# Reading a nanobody's interface with BofL, edit by edit

BofL is a protein from Caudoviricetes, the tailed phages. The site considered here spans several β-strands and their adjoining loops, and mixes tyrosines, other hydrophobic side chains and acidic residues.

The target sequence, which may be one domain of the protein: MRLYQAEHDNCEQYEDNYSYRENKVYTNKDNLIKRIKEEGYEEKRSGYLQDGYIYYHKDNIEDVPLFKEDMIIIHELEIVKENT

The starting nanobody (VHH): QVQLVETGGGLVQPGGSLRLSCTASGFIYNIRKMYWVRQAPGKGLEWLSGINLIIDRETYADSVKGRFTISRDNAKNTLYLQMNSLQPDDTAVYFCAANMAPDPPTPTPMRQMAYWGQGTQVTVSS

Predicted complex (target, then binder):
């Protein structure tokens, strides 16, 4: 069973750069993507990484110092079975 | 887990050029950003340039914009800093740093989570 989790980065440099993962996880990737797009993010494709992957980008976030811009990457997580 | 090794430092005359290299090894697959930072004698750290590998963005401090160029060779896992028009006040130890994907659920300053190389000396003197 796969879980999906958003990673955020504020797109700033060095001392002003902040990043985190949401503590909520989704069992349906499309529902997470739908929420992200409803929050005003645009889907984009990275050109630097050789395989190219999808990220979600939002700018012009009003009046929040250091968080005027944000990007999201979706991570796929795997459940580890620990019941024996 | 990640090792960064800088090379290419040395002695150069004012107006000269150098190219620094930083080779990453170990568990490199989660690298998100790479930076060049320098420390002049008796001074604090000064960020110079960075690459955000996710959004394809290269940025420069105003003090080096137009003189320094950051680039990366993905096949060699190597970051470069081309430094032109060097002046005596560019004399410093130059460090490479990298940020990995974060773990915390709250916004975390990524500078505090960086891996650092050991640095390479650049000396600009006539």
């Amino acid at each position: 069973m796969r879980l999906y989790q958003a990673e955020h980065d504020n797109c700033e440099q060095y001392e002003d750069n902040y990043s985190y993962r949401e503590n909520k996880v989704y069992t349906n990737k499309d529902n997470l993507i739908k929420r992200i797009k409803e929050e005003g993010y645009e889907e984009k494709r990275s050109g630097y990484l050789q395989d190219g992957y999808i990220y979600y980008h939002k700018d012009n976030i009003e009046d929040v110092p250091l968080f005027k811009e944000d990007m999201i990457i979706i991570h796929e997580l795997e459940i580890v079975k620990e019941n024996t | 887990q990640v090792q960064l090794v800088e090379t290419g430092g040395g002695l150069v005359q004012p107006g000269g050029s150098l190219r620094l290299s930083c080779t990453a090894s170990g568990f490199i697959y989660n690298i998100r950003k790479m930076y060049w930072v320098r420390q002049a004698p008796g001074k604090g750290l000064e960020w110079l340039s960075g690459i955000n590998l996710i959004i394809d963005r290269e940025t420069y401090a105003d003090s080096v914009k137009g003189r320094f160029t950051i680039s990366r060779d993905n096949a060699k896992n190597t970051l470069y800093l081309q430094m032109n028009s060097l002046q005596p006040d560019d004399t410093a130890v130059y460090f490479c740093a990298a940020n990995m994907a974060p773990d915390p659920p709250t916004p975390t300053p990524m500078r505090q989570m960086a891996y650092w190389g050991q640095g390479t000396q650049v000396t600009v003197s006539s």

Nothing here is measured: the structures and outcomes alike are computed predictions. Numbering runs sequentially along each chain and follows no antibody scheme. Each candidate is built on the best design so far, called the baseline, and compared with it. Edits always refer to the binder.

## 1. Ile54Asn + Pro104Ile

Is Ile54Asn + Pro104Ile a favourable change for binding? No, it is predicted to be unfavourable.

In CDR2, Ile54 rests against the target's Tyr53, Tyr55, Met71 and Ile73, and its backbone hydrogen-bonds to target Ser46. In CDR3, Pro104 shares a backbone hydrogen bond with target Arg21. The variant cannot be placed reliably, so its contacts are unknown. Polar asparagine plausibly suits that hydrophobic patch poorly, though either edit could be responsible. The starting design remains the baseline.

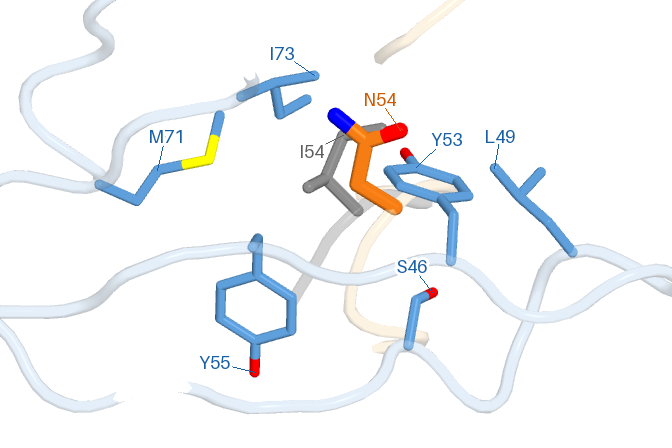
Ile54Asn is overlaid on the earlier pose, with the old side chain grey, the new one orange, and target residues including Tyr53, Tyr55, Met71 and Ile73 blue. Only one of the repeated predictions is pictured each time, with dashes for its possible hydrogen bonds; the text goes by what most predictions agree on, which may be fewer bonds.

## 2. Ile55Lys + Met110His

Would the nanobody bind better or worse after Ile55Lys + Met110His? Worse, according to the prediction.

CDR2's Ile55 touches target Cys11, Tyr55 and Met71, while CDR3's Met110 lies along target Asn17, Tyr18 and Ser19. No dependable complex emerges with the edits. Placing a charge among largely nonpolar neighbours may be costly, but the lysine's effect cannot be separated from the histidine's.

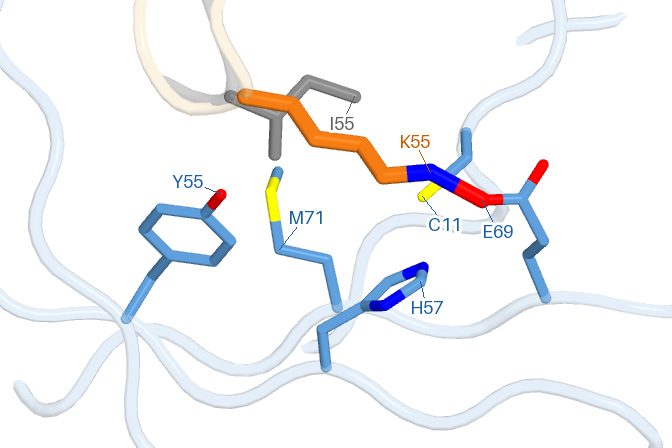
Ile55Lys is shown with target Cys11, Tyr55 and Met71.

## 3. Arg57His + Pro109Tyr

Does binding get worse or better with Arg57His + Pro109Tyr? Most likely worse, as modelled.

Arg57 in CDR2 forms a salt bridge with target Glu69, and Pro109 in CDR3 leans on target Tyr18. Histidine is shorter than arginine and mostly uncharged, so it probably cannot keep that bridge. With the variant's position uncertain, this remains an inference.

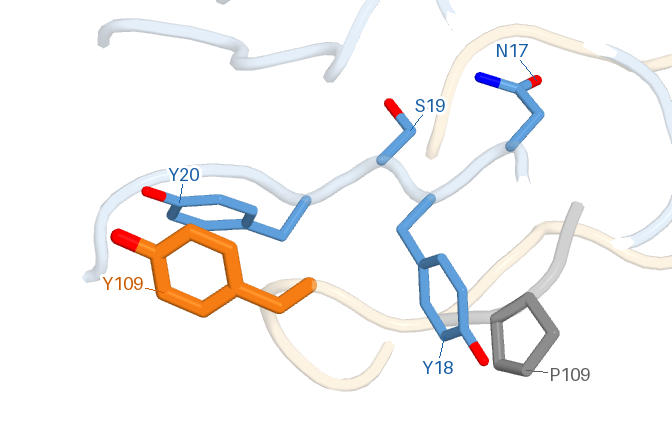
Pro109Tyr is overlaid on the earlier pose beside target Asn17 through Tyr20.

## 4. Arg57Trp + Arg111Lys

Does Arg57Trp + Arg111Lys strengthen the binder's hold? No, predicted binding gets weaker.

Tryptophan removes the charge that pairs with target Glu69. In CDR3, Arg111 hydrogen-bonds to target Tyr14 and lies against both it and Glu15; lysine keeps the charge but has less reach. Either change could matter, and the modelling settles on no clear arrangement.

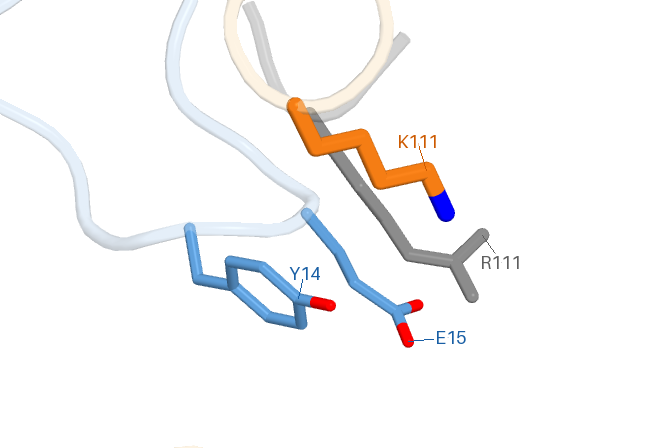
Arg111Lys appears beside target Tyr14 and Glu15.

## 5. Tyr35Arg

Is Tyr35Arg favourable for binding? No, the computed effect is unfavourable.

Tyr35 in CDR1 joins the binder's framework residues Val37, Trp47 and Trp116 around target Tyr14. The arginine variant has no trustworthy placement, but here the result belongs to a single edit. A flexible, charged side chain seems a poor substitute in this largely aromatic cluster.

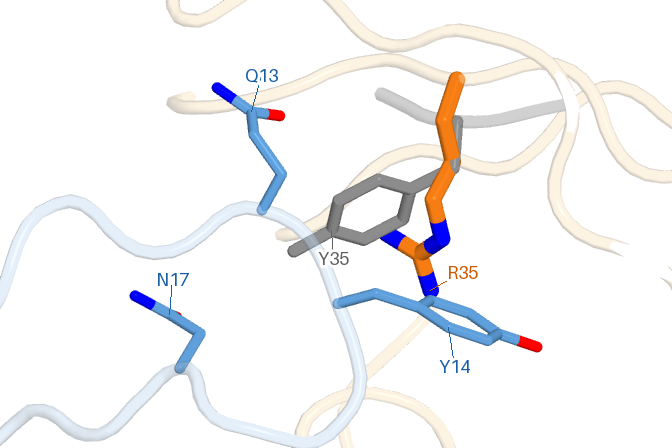
Tyr35Arg is drawn with target Gln13, Tyr14 and Asn17.

## 6. Asn99Gln

Would binding be better or worse after Asn99Gln? Better, the prediction says.

This CDR3 edit lengthens an amide side chain by one carbon. Both versions only graze target Asn17. Elsewhere, binder Pro109 and Met110 lose their packing against target Tyr18, and Met110 loses its backbone hydrogen bond to target Asn17. These contacts do not explain the gain. Gln99 joins the baseline.

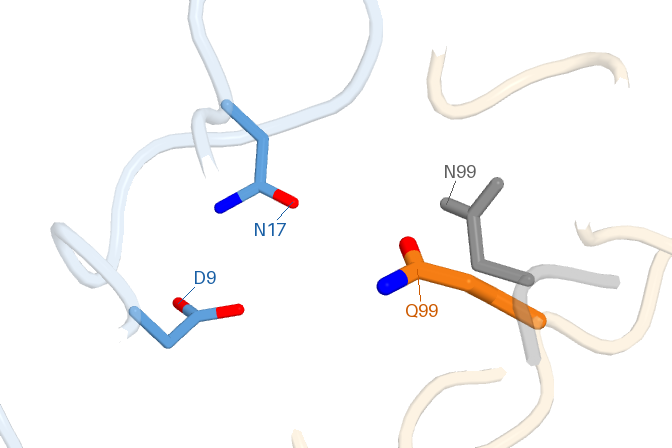
Asn99Gln is shown near target Asp9 and Asn17.

## 7. Arg32Tyr + Pro105Leu

Does Arg32Tyr + Pro105Leu make binding worse or better? Worse is the computed expectation.

In the baseline, CDR1's Arg32 forms a salt bridge with target Glu7, hydrogen-bonds to target Tyr53 and touches target Ile73. CDR3's Pro105 merely brushes target Arg21. Losing the arginine's charge is the more obvious suspect, but the edits come together and the variant's contacts are unresolved.

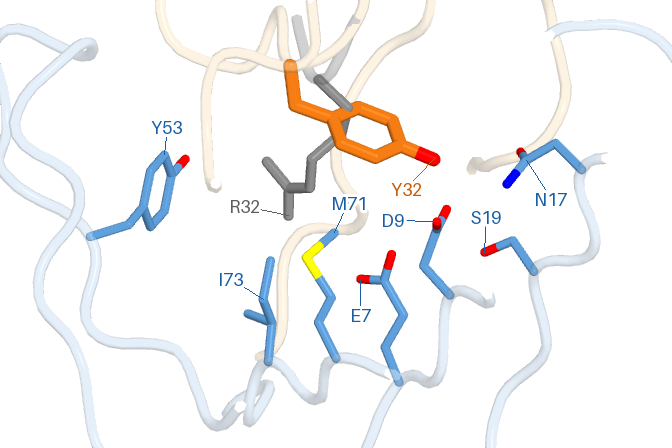
Arg32Tyr is overlaid on the earlier pose near target Glu7, Tyr53 and Ile73.

## 8. Ile54Phe

Does Ile54Phe strengthen the grip on BofL? No, modelled binding weakens.

Phenylalanine still reaches the target's Tyr53, Met71 and Ile73, but gives up isoleucine's contacts with target Leu49 and Tyr55 and the backbone hydrogen bond to target Ser46. Binder Arg32 also parts from target Ile73. Hydrophobicity alone appears insufficient here: a flat ring seems to fit less well than a compact, branched side chain.

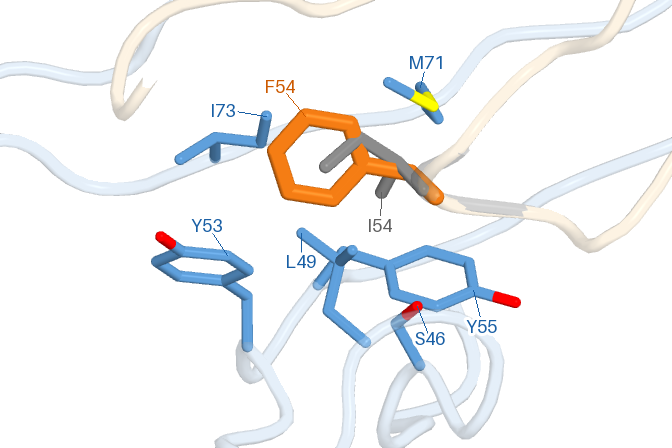
Ile54Phe appears among target Ser46, Leu49, Tyr53, Tyr55, Met71 and Ile73.

## 9. Ile54Leu + Glu58Val

Is Ile54Leu + Glu58Val a favourable change? No, it is predicted to be strongly unfavourable.

Leucine matches isoleucine in size but branches one carbon farther out, which could spoil the fit against the target's hydrophobic patch. Glu58 in CDR2 makes only glancing contact with target Tyr48, although valine there might affect the loop itself. Without a credible bound structure, the size of the drop is unexplained.

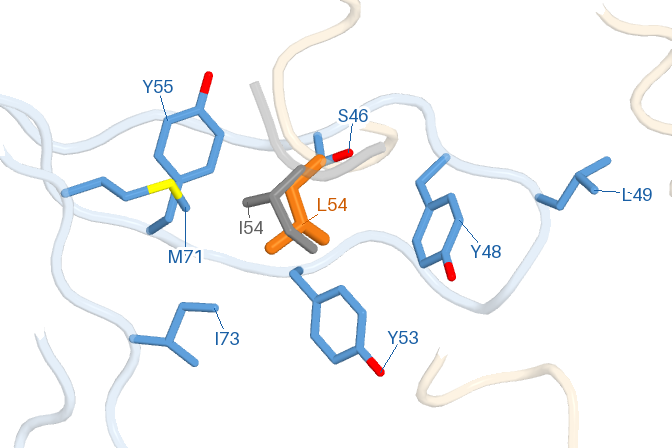
Ile54Leu is drawn with target residues including Leu49, Tyr53, Tyr55 and Met71.

## 10. Ile54Thr + Arg57Asn

Would the nanobody bind better or worse after Ile54Thr + Arg57Asn? Far worse, by prediction.

Threonine keeps isoleucine's branching but offers the hydrophobic patch a smaller, more polar surface. Neutral asparagine cannot form the salt bridge to target Glu69. The variant finds no convincing position, perhaps because both CDR2 attachments are disturbed at once.

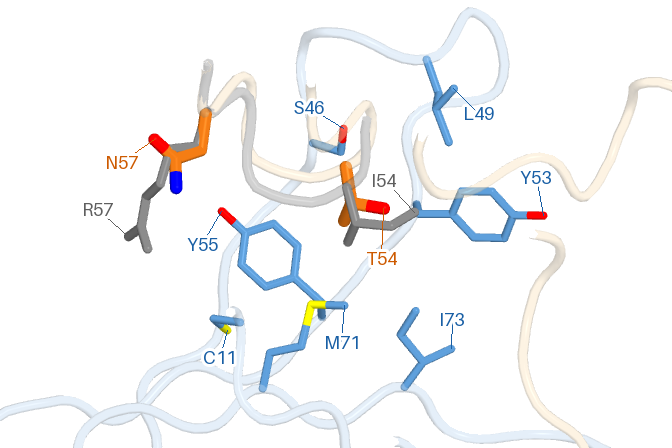
Ile54Thr + Arg57Asn is overlaid on the earlier pose near target Cys11, Tyr53, Tyr55 and Met71.

## 11. Ile55Tyr

Does binding get worse or better with Ile55Tyr? Most likely worse, the modelling suggests.

The binder's Ile55 sits against target Cys11 and Tyr55. Tyrosine brings a longer, rigid side chain and a hydroxyl that needs water or a bonding partner. Either feature may be awkward here, but the complex is too uncertain to say which.

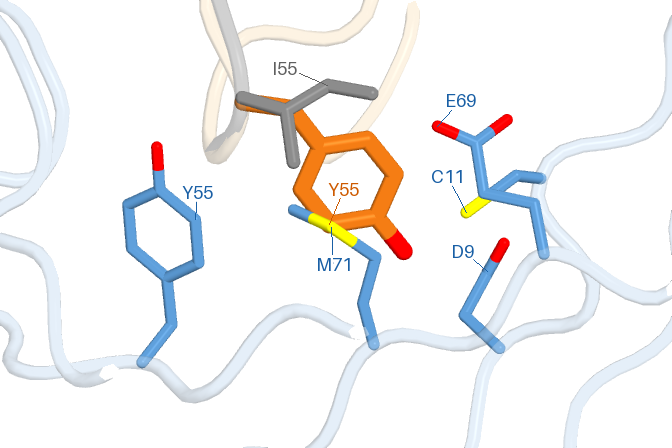
The binder's Ile55Tyr is shown beside the target's Cys11, Tyr55 and Met71.

## 12. Ile55Phe + Met110Ala

Does Ile55Phe + Met110Ala strengthen the interaction? No, binding is expected to weaken.

Binder Phe55 keeps the contacts with target Cys11 and Tyr55 and adds Met71. Where Met110 only skims target Tyr14 and Asn17, alanine packs against Asn17 and shares a backbone hydrogen bond with it. However, binder Leu53 loses its backbone bond to target Ser46, and binder Arg111 loses its salt bridge to target Glu15. Those neighbouring losses may outweigh the local gains.

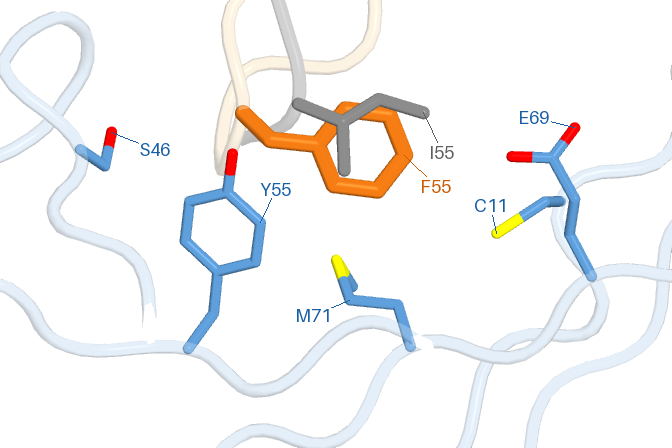
Ile55Phe appears with target Cys11, Ser46, Tyr55 and Met71.

## 13. Ile54Met + Arg111Trp

Is Ile54Met + Arg111Trp favourable for binding? No, it is computed to be unfavourable.

Like phenylalanine at binder position 54, methionine retains target Tyr53, Met71 and Ile73 but loses Leu49, Tyr55 and the Ser46 bond. Tryptophan trades the salt bridge to target Glu15 for packing against it and Tyr14. Binder Met110 gains contact with target Ser19, while binder Val37 leaves target Tyr14 and binder Leu53 loses its bond to target Ser46. A less well seated CDR2 is one plausible cause.

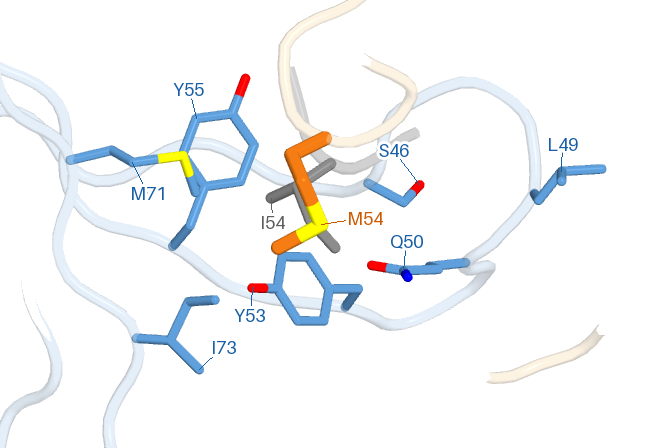
Ile54Met is drawn among target Ser46, Leu49, Tyr53, Tyr55, Met71 and Ile73.

## 14. Tyr35Arg + Met100Ala

Would binding be better or worse after Tyr35Arg + Met100Ala? Apparently worse, as predicted.

Arginine again replaces the ring that meets target Tyr14, while CDR3's Met100 has no consistent target contact to lose. The binding geometry is unresolved. Tyr35Arg is unfavourable alone in candidate 5, so it may well account for this result too.

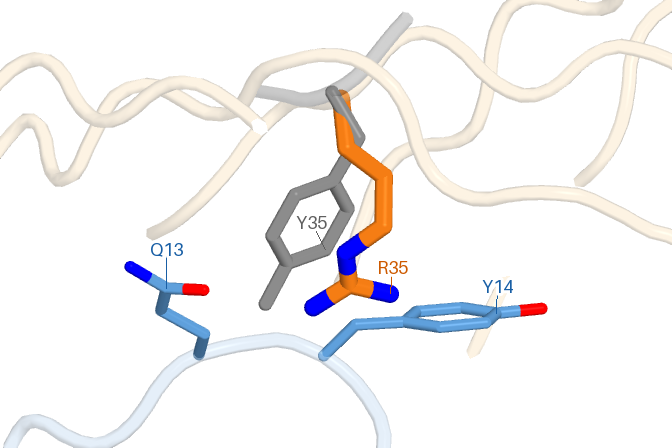
Tyr35Arg is shown beside target Gln13 and Tyr14.

## 15. Gly50Trp + Pro105Asn

Does Gly50Trp + Pro105Asn leave binding worse or better? Probably worse, going by the prediction.

Both original residues make only marginal contact: CDR2's Gly50 with target Gln13, and CDR3's Pro105 with target Arg21. Light contact need not mean spare room, and tryptophan may crowd its surroundings. There is no reliable structure against which to check that idea.

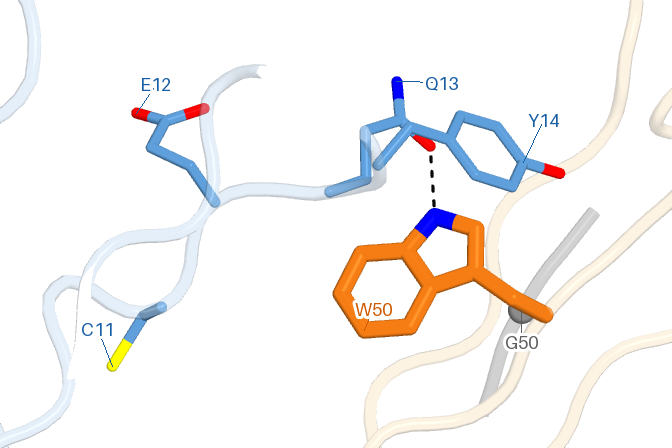
Gly50Trp appears near target Cys11 through Tyr14.

## 16. Met110Gly + Arg111Ile

Does Met110Gly + Arg111Ile strengthen the binder's hold? Yes, predicted binding is much stronger.

In place of methionine's faint contacts, Gly110 makes a backbone-to-backbone hydrogen bond with target Asn17. Ile111 gives up the salt bridge to target Glu15 and settles against target Tyr14. Binder Pro107 and Pro109 gain packing with target Phe67 and Tyr18 respectively, though binder Lys33 loses a hydrogen bond to target Asn17.

The pair may let CDR3 lie more snugly along the target, but neither edit can take the credit alone. Both enter the baseline alongside Gln99.

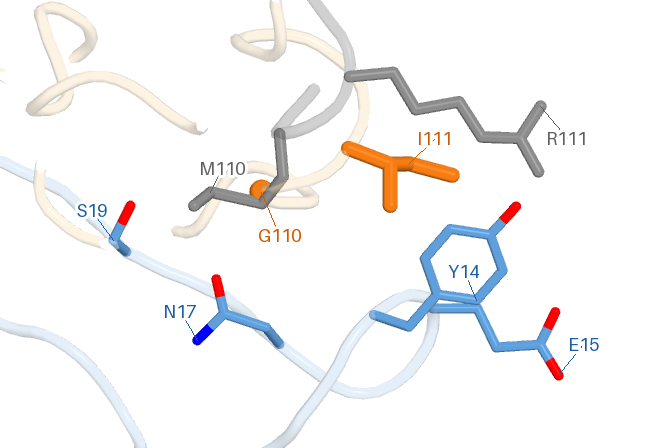
Met110Gly + Arg111Ile is shown with target Tyr14, Glu15, Asn17 and Ser19.

## 17. Pro105Gly + Ile111Arg

Is Pro105Gly + Ile111Arg a favourable change? Yes, the prediction is favourable.

Glycine gives up proline's contact with target Asn23 and finds no lasting partner. The restored Arg111 lies against target Glu15 and Tyr18, whereas isoleucine meets target Tyr14. In CDR1, Ile28 gains a backbone hydrogen bond to target Tyr48 and contact with target Leu49, and Tyr35 bonds to the backbone of target Tyr14. Meanwhile, binder Arg32 and Leu53 lose hydrogen bonds to target His75 and Ser46 respectively, and binder Ile55 leaves target Met71.

Such scattered changes suggest that the interface resettles, possibly helped by a more flexible CDR3. Both edits carry forward.

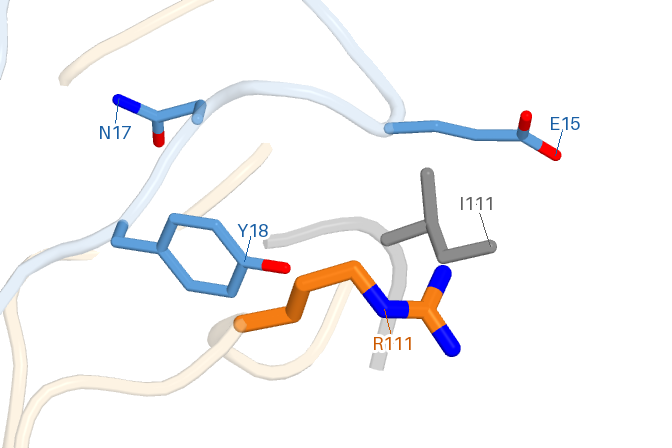
Ile111Arg is shown near target Glu15, Asn17 and Tyr18, with the old binder overlaid on the new pose.

## 18. Lys33Tyr + Pro102Arg

Would the nanobody bind better or worse after Lys33Tyr + Pro102Arg? Far worse, as modelled.

CDR1's Lys33 forms a salt bridge with target Asp9 and touches target Asn17. Tyrosine hydrogen-bonds to both and also reaches target Gln13, but carries no charge. CDR3's Pro102 nestles against the target's Glu7, Ser19, Tyr20 and Arg21, bonding to the last through its backbone; arginine offers only a hydrogen bond to Ser19.

Binder Gln99 gains a bond to target Asn17, but binder Ile28 loses target Tyr48 and Leu49, and binder Ile54 loses target Ile73. The new hydrogen bonds seem unable to repay the lost charge pairing and packing. The baseline stands.

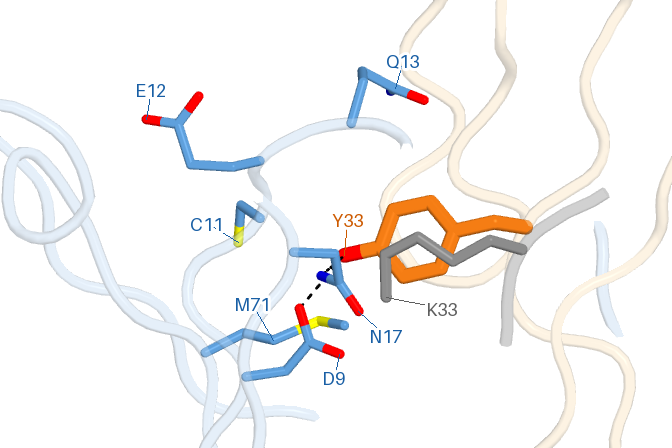
Lys33Tyr is drawn with target Asp9, Gln13 and Asn17.

## 19. Tyr35Leu + Gly110Val

Does binding get worse or better with Tyr35Leu + Gly110Val? Most likely neither: the prediction is about the same.

Leucine keeps the packing against target Tyr14 but loses tyrosine's hydrogen bond to its backbone. Valine preserves the backbone bond that binder Gly110 now makes with target Ser19. New hydrogen bonds link binder Lys33 to target Asn17 and binder Gln99 to the backbone of target Tyr14. Binder Gln112 trades its bond to the backbone of target Ser19 for one to target Asp9. Both edits may be tolerated, or their effects may cancel. Neither is kept.

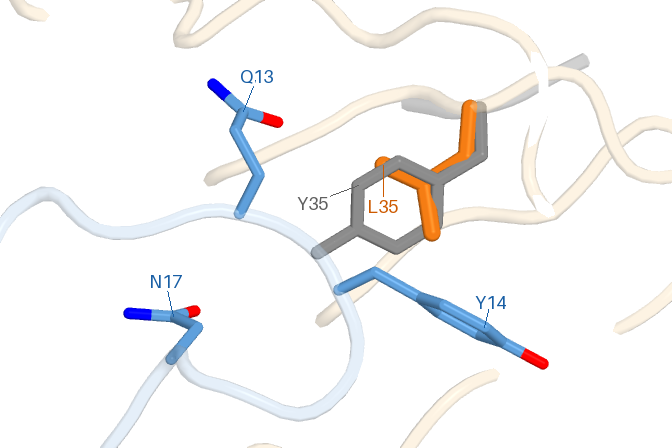
Tyr35Leu appears beside target Gln13, Tyr14 and Asn17.

## What BofL wants from a binder

The best design is candidate 17, predicted to bind far better than the start. Its net edits are Asn99Gln + Pro105Gly + Met110Gly.

Its sequence: QVQLVETGGGLVQPGGSLRLSCTASGFIYNIRKMYWVRQAPGKGLEWLSGINLIIDRETYADSVKGRFTISRDNAKNTLYLQMNSLQPDDTAVYFCAAQMAPDPGTPTPGRQMAYWGQGTQVTVSS

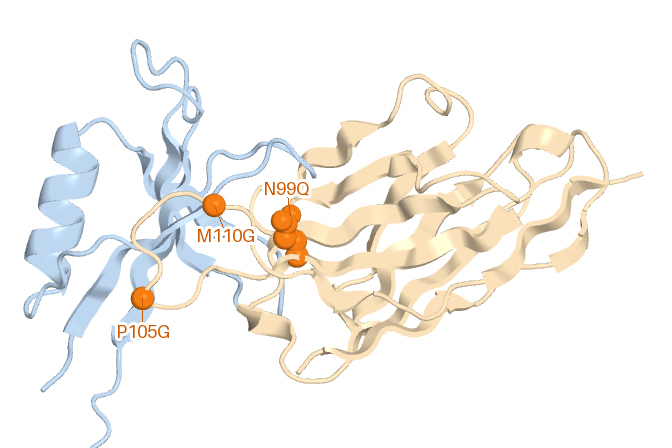
The whole final complex shows the target in pale blue and the binder in pale orange, with side chains that differ from the start as orange spheres.

In CDR2, the predictions favour isoleucine at positions 54 and 55. Ile54 covers the target's Tyr53, Tyr55, Met71 and Ile73, while Ile55 meets target Cys11 and Tyr55. Every candidate replacing either fares worse, with the single aromatic edits giving the clearest warning.

They also favour positive charges opposite the target's acids: binder Arg32, Lys33 and Arg57 pair with target Glu7, Asp9 and Glu69 respectively, although the evidence comes from paired edits. Beside target Tyr14, binder position 35 appears to want an uncharged packing residue, tyrosine or possibly leucine, supported by framework Trp47.

In CDR3, the preferred design has glutamine at 99, prolines at 102 and 109 for packing, and backbone hydrogen bonds to target Ser19 and Arg21. Glycines at binder positions 105 and 110 accompany predicted gains, but neither is tested alone, and valine may also serve at 110.

The predictions argue against aromatic rings at binder positions 54 and 55 and arginine at 35. Less directly, they discourage polar residues at 54 and 55, bulk at 50, replacing Pro102, and giving up the salt bridges from CDR1 and CDR2.